# Antibody mutations against a plastocyanin/azurin family protein

The target is a plastocyanin/azurin family copper-binding protein from Roseobacteraceae.

Target sequence: MVRIHRFEFQPALVKVHVGDRIKWTNLDIAPHTATADAHGWDTQELSKGQSAEILVTEGMELGYFCAFHPHMKGTIEII

Starting antibody Fv, with heavy (HC) and light (LC) chains each numbered sequentially: VH: EVQLVESGGGLVQPGGSLRLSCAASGFISRFDRYSWVRQAPGKGLEWVASIINLINRRDYADSVKGRFTISADTSKNTAYLQMNSLRAEDTAVYYCARYNNPEIALRLWGQGTLVTVSS VL: DIQMTQSPSSLSASVGDRVTITCRASQDIMFVLAWYQQKPGKAPKLLIYSASNLQSGVPSRFSGSGSGTDFTLTISSLQPEDFATYYCQQLVTMPWTFGQGTKVEIK

In silico complex, binder last:
Amino acid sequence: MVRIHRFEFQPALVKVHVGDRIKWTNLDIAPHTATADAHGWDTQELSKGQSAEILVTEGMELGYFCAFHPHMKGTIEII
Amino acid sequence: EVQLVESGGGLVQPGGSLRLSCAASGFISRFDRYSWVRQAPGKGLEWVASIINLINRRDYADSVKGRFTISADTSKNTAYLQMNSLRAEDTAVYYCARYNNPEIALRLWGQGTLVTVSS
Amino acid sequence: DIQMTQSPSSLSASVGDRVTITCRASQDIMFVLAWYQQKPGKAPKLLIYSASNLQSGVPSRFSGSGSGTDFTLTISSLQPEDFATYYCQQLVTMPWTFGQGTKVEIK
């Protein structure tokens, strides 16, 4: 699980296996997304308290950012 | 360095329409967003509208919602503000401004274009 | 909406004075506050972003502090070019509201 808090992804690096689901939960009053760098996957907008899950697949994009706040970056590591 | 130039301001009667343009020059990140901020004579700053083309998001202040439409043409590096049903209280200098990554702020501002709504 | 209240609304000061302007948010905005300077007939200019970060090219006599709801802009030694109106702005959620402004005038 990744928490979005104070304009950061927490943790910024998440370690997962193929077949896992990653859950993002927005704890900020500002809206956020987790959007793949080349837009291959996207949680869509998360308002405060909202969550979304993305299935971990072989070959998925591993870098992502917030489309509202592009300085917010995260990374998926498949182990 | 990016520069923003507004155009399209002028004198218009109440109920009329104007279209403002904000032309950007120089390099533009695909993550940047355009915003319009206005300032009535002798008054403070008021955010009016913002657009993020990357996710097709448009937001408006309640005072203009339903009357104003923000748009952008990325091939021309230009944002627009279509203003319909203009009222005297819309009289202001309209600034185009841009939120630039990584600053969470309006970093780049044009010099503004005056809109006067008067009989 | 989040309301931003600046204090004072205006002040008179002499060159060399230390000037302090405050901004209070009606809700917690964390660190997401910007300060702008505006001179008559000119567009606003960004001074401080994220409450305390000095924008490139802004003189070091400007500083920002605070978090949550209470924020401060300080000019350590006022210069002739600093007579202007100053605005704070929250950018945590829309509408992105500004304070009403603080006019700094020469005494």

All structures and effects on binding described here are computed, not measured.

## The loops facing target F7, D37 and F68

Round 1 changes HC R to I at position 33 (CDR-H1) and LC V to F at position 92 (CDR-L3), and predicted binding is far weaker. Originally, the arginine hydrogen-bonds to the backbone of target F68, and the valine rests against target F7 and I29. An isoleucine side chain cannot make that bond and phenylalanine may be too bulky, but the variant cannot be placed reliably.

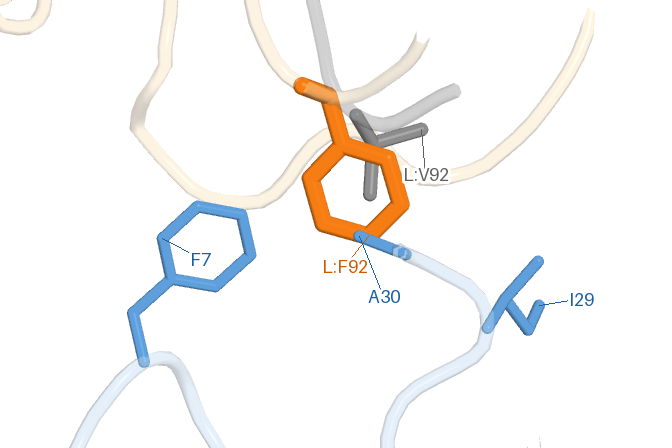
LC V to F at position 92 beside target F7, I29 and A30, with the old side chain gray, the new one orange and target residues blue. Each close-up shows one of several predicted models, with close polar atoms joined by dashes; some don't hold up in repeat predictions, and the text doesn't count them.

With LC F to Y at position 31 (CDR-L1) and LC T to S at position 93 (CDR-L3), round 2 is expected to give a much weaker binder. The phenylalanine lies against target F7, while the threonine only grazes target I29. An added hydroxyl may suit this nonpolar contact poorly, though the new geometry is uncertain.

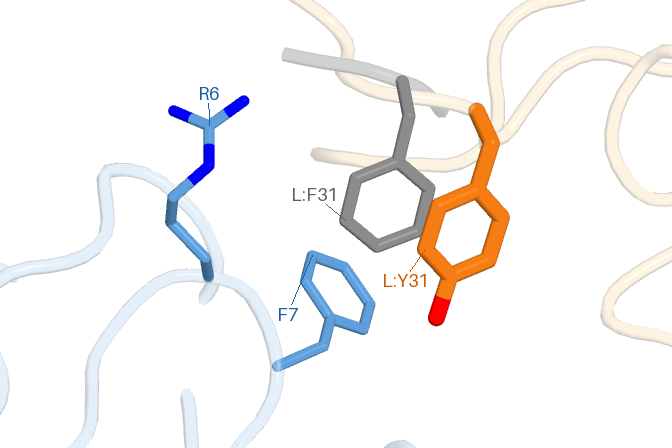
LC F to Y at position 31, near target R6 and F7.

Round 3 pairs LC F to Y at position 31 with HC I to R at position 104 (CDR-H3) and is far less likely to bind, by the model. The isoleucine contacts target F7 and H71, where burying a charge could be costly. No dependable arrangement emerges, and the tyrosine may also be responsible.

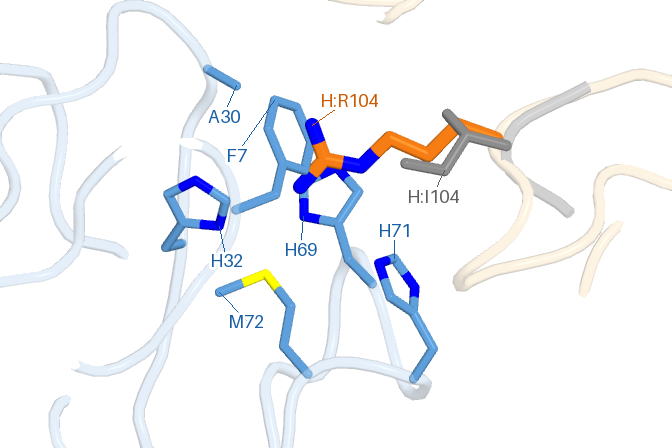
HC I to R at position 104, laid onto the earlier design's pose, near target F7, H69 and H71.

Predicted binding is much weaker in round 4, after HC R to I at position 30 (CDR-H1) and LC T to Y at position 93. The first mutation removes a side chain hydrogen-bonded to the backbone of target D37, and the second adds a large ring near target I29. Without a trustworthy structure, the cause stays open.

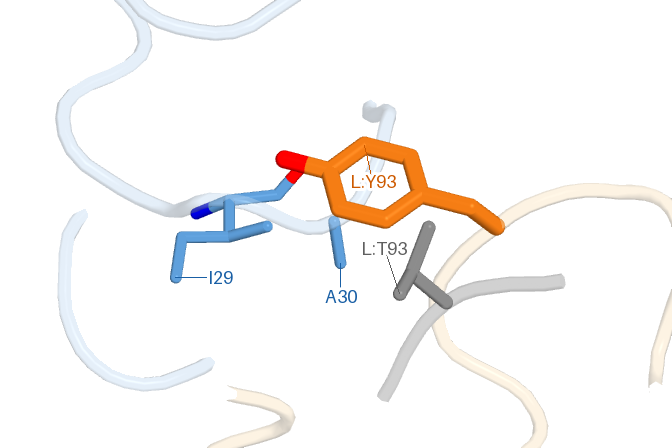
LC T to Y at position 93, near target I29 and A30.

Round 5 makes LC M to L at position 30 and LC F to R at position 31, and a far weaker binder is expected. Both original CDR-L1 residues cover target F7, and the methionine also reaches target R6 and D28. Branched leucine may fit less well, or the new arginine may repel target R6, but the variant's placement is too uncertain to tell.

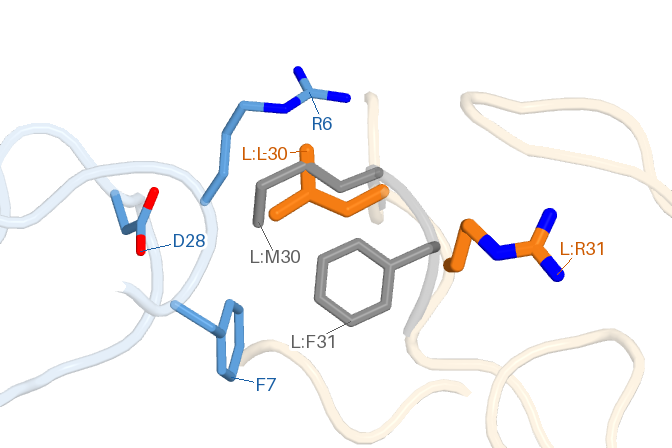
LC M to L at position 30 and F to R at position 31, with target R6, F7 and D28.

## Target H71 and the flanking contacts

Round 6 makes HC N to D at position 101 (CDR-H3) and LC T to I at position 93, and predicted binding is stronger. Aspartate keeps the asparagine's packing against target P70 and H71 and its hydrogen bond to the H71 backbone, and adds a bond to that histidine's side chain. Carboxylates are good acceptors, so this plausibly explains the gain, although the isoleucine, which like threonine only brushes target I29, may contribute. Both mutations enter the best design so far.

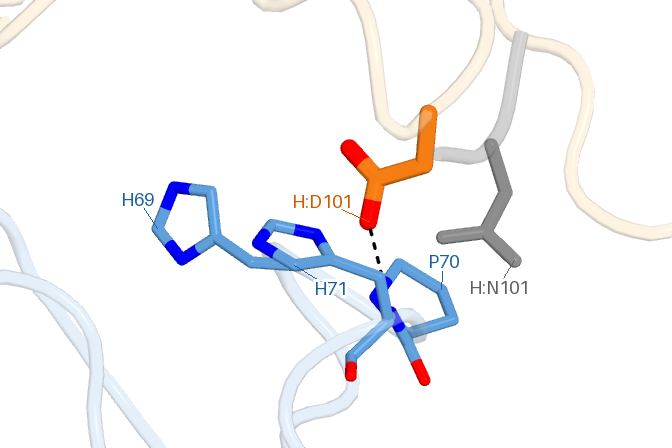
HC N to D at position 101, with target H69, P70 and H71.

In round 7, HC R to S at position 30 and LC F to I at position 31 make that design less likely to bind, by the model. Serine gives up faint contacts with target D37 and H39, and isoleucine loses the ring's packing against target R6 and F7. LC M30 also parts from target D28, suggesting that CDR-L1 sits less snugly.

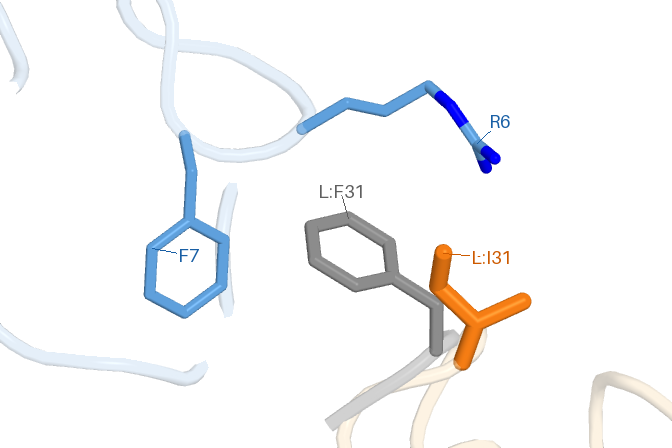
LC F to I at position 31, near target R6 and F7.

Round 8 introduces HC F to I at position 31 (CDR-H1) and HC R to I at position 57 (CDR-H2), and is expected to yield a weaker binder. HC I31 keeps target P70 but loses F65, while HC I57 keeps target F68 but loses the salt bridge to E45. A new hydrogen bond from HC Y99 to the backbone of target F68 apparently does not compensate.

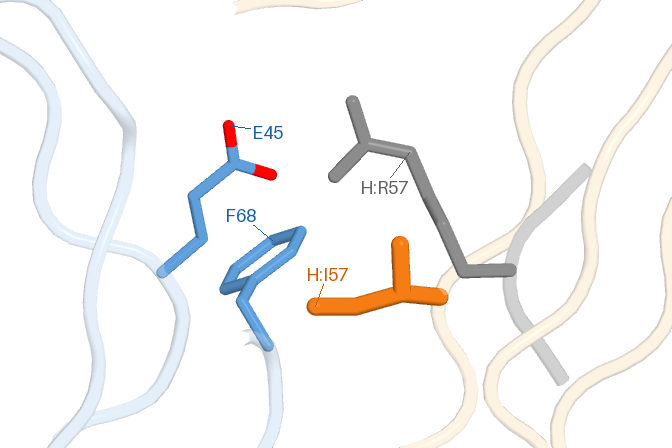
HC R to I at position 57, with target E45 and F68.

When round 9 combines HC F to I at position 31 with HC R to K at position 33, predicted binding is far weaker. Lysine leans on target P70, as arginine does in the best design so far, but isoleucine now holds neither target F65 nor P70. Losing the broad aromatic face may matter, although neither mutation is tested alone.

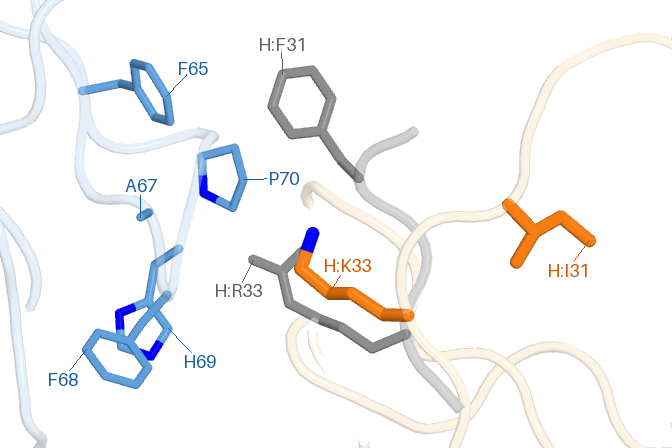
HC F to I at position 31 and R to K at position 33, near target F65, F68 and P70.

## The patch at target F7 and I29

Round 10, with HC R to V at position 33 and LC V to M at position 92, is less likely to bind, by the model. The short HC V33 no longer reaches target P70. Methionine retains target F7 and I29 and adds A30, yet LC M30 loses target D28, so the longer side chain may gain contact at a neighbour's expense.

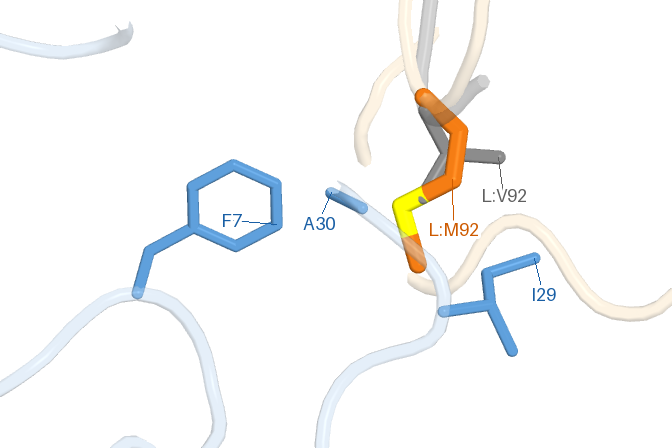
LC V to M at position 92, with target F7, I29 and A30.

HC Y to S at position 99 (CDR-H3) and LC V to D at position 92 make predicted binding much weaker in round 11. The tyrosine only skims target F68 and H69, whereas the valine sits against nonpolar target F7 and I29. A carboxylate there would probably shed water without finding a partner, though no reliable structure supports this.

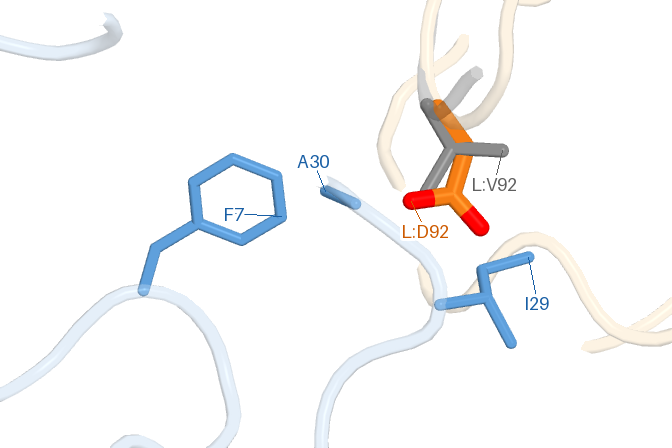
LC V to D at position 92, laid onto the earlier design's pose, near target F7, I29 and A30.

## CDR-H1 and CDR-H3

Round 12 changes HC F to Y at position 31 and HC I to L at position 104, and the variant is expected to be a stronger binder. Tyrosine keeps target P70 but loses F65, and leucine keeps target F7 but loses H71. These contacts do not explain the gain, but they suggest that position 31 need not reach target F65. Both mutations are carried into the best design so far.

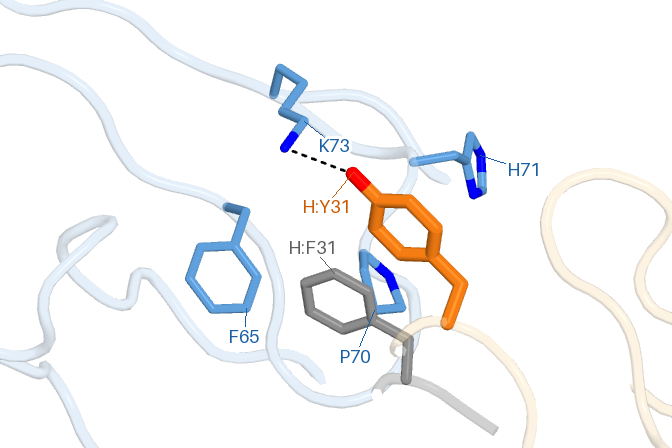
HC F to Y at position 31, with target F65, P70, H71 and K73.

Predicted binding is about the same in round 13, with HC R to H at position 33 and HC Y to L at position 34. The arginine by now only grazes target F68, so little seems lost when histidine makes no lasting contact. Neither residue at position 34 engages the target, and the mutations are not kept.

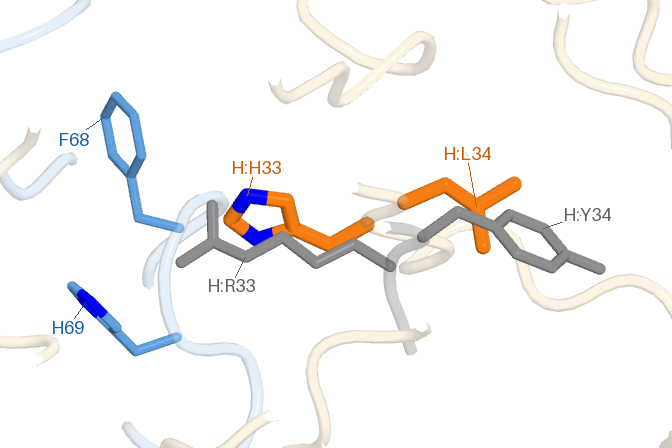
HC R to H at position 33 and Y to L at position 34, near target F68 and H69.

Round 14 joins HC Y to L at position 34 with HC A to S at position 105 (CDR-H3) and is about as likely to bind, by the model. Neither position touches the target consistently, before or after, which probably explains the tolerance. The best design so far stands.

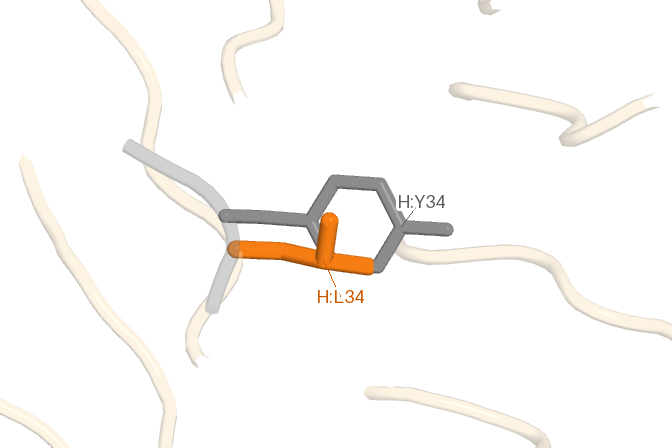
HC Y to L at position 34, with no target residue close enough to be drawn.

In round 15, HC Y to S at position 99 and HC L to F at position 104 give weaker predicted binding. Serine loses a slight contact with target H69, while phenylalanine still meets target F7. However, LC M30 loses target D28 and LC F31 loses target R6, so the larger ring may crowd the light chain, or the missing tyrosine may unsettle CDR-H3.

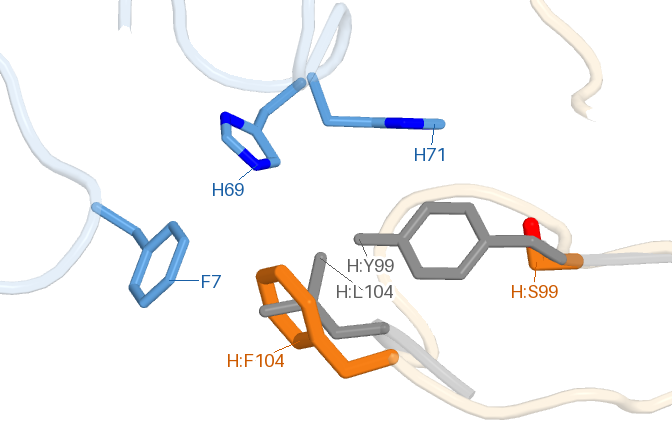
HC L to F at position 104 and Y to S at position 99, with target F7, H69 and H71.

Round 16 combines HC R to H at position 33 with HC A to S at position 105, leaving predicted binding essentially unchanged. Histidine brushes target F68 as arginine does, and serine, like alanine, finds no stable partner on the target. Neither mutation is retained.

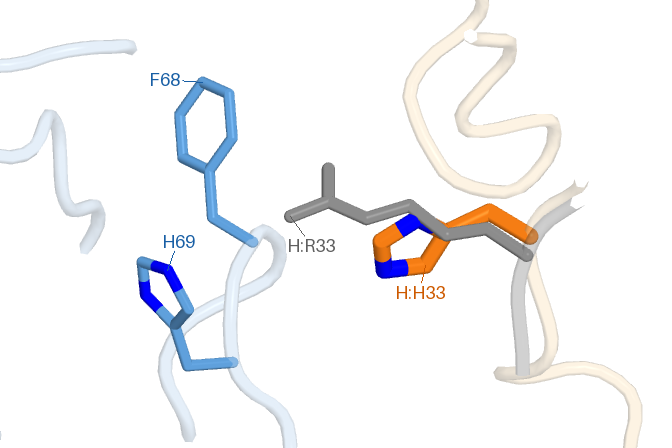
HC R to H at position 33, near target F68 and H69.

## The interface as a whole

The best design overall comes from round 12 and carries HC Y31, D101 and L104 with LC I93. Its predicted binding is far stronger than the starting design's, and its interface is modelled with moderate confidence.

Final sequence: VH: EVQLVESGGGLVQPGGSLRLSCAASGFISRYDRYSWVRQAPGKGLEWVASIINLINRRDYADSVKGRFTISADTSKNTAYLQMNSLRAEDTAVYYCARYNDPELALRLWGQGTLVTVSS VL: DIQMTQSPSSLSASVGDRVTITCRASQDIMFVLAWYQQKPGKAPKLLIYSASNLQSGVPSRFSGSGSGTDFTLTISSLQPEDFATYYCQQLVIMPWTFGQGTKVEIK

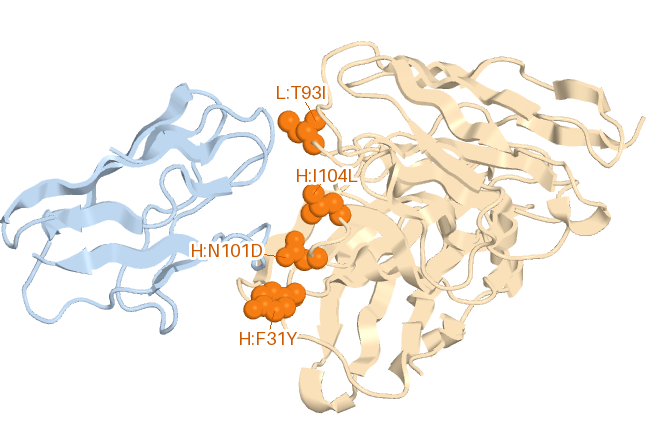
The final complex, with the target pale blue, the binder pale orange and side chains that differ from the start as orange spheres.

The predictions favor nonpolar cover for target F7 from HC L104 and LC M30, F31, V32 and V92, with LC V92 and I93 against target I29. Around target P70 and H71, they favor an aromatic ring at HC 31 and an acceptor such as aspartate at HC 101, beside HC P102. HC I52, L54 and I55, never varied, cover target F68, F65 and A67, while HC R57 supplies a positive charge for target E45.

Because every mutation comes paired with another, these preferences remain inferences. The predictions argue against charge or extra bulk at HC 104 and LC 92, against replacing LC F31, and against giving up the rings at HC 31 and 99 or the salt bridge at HC 57.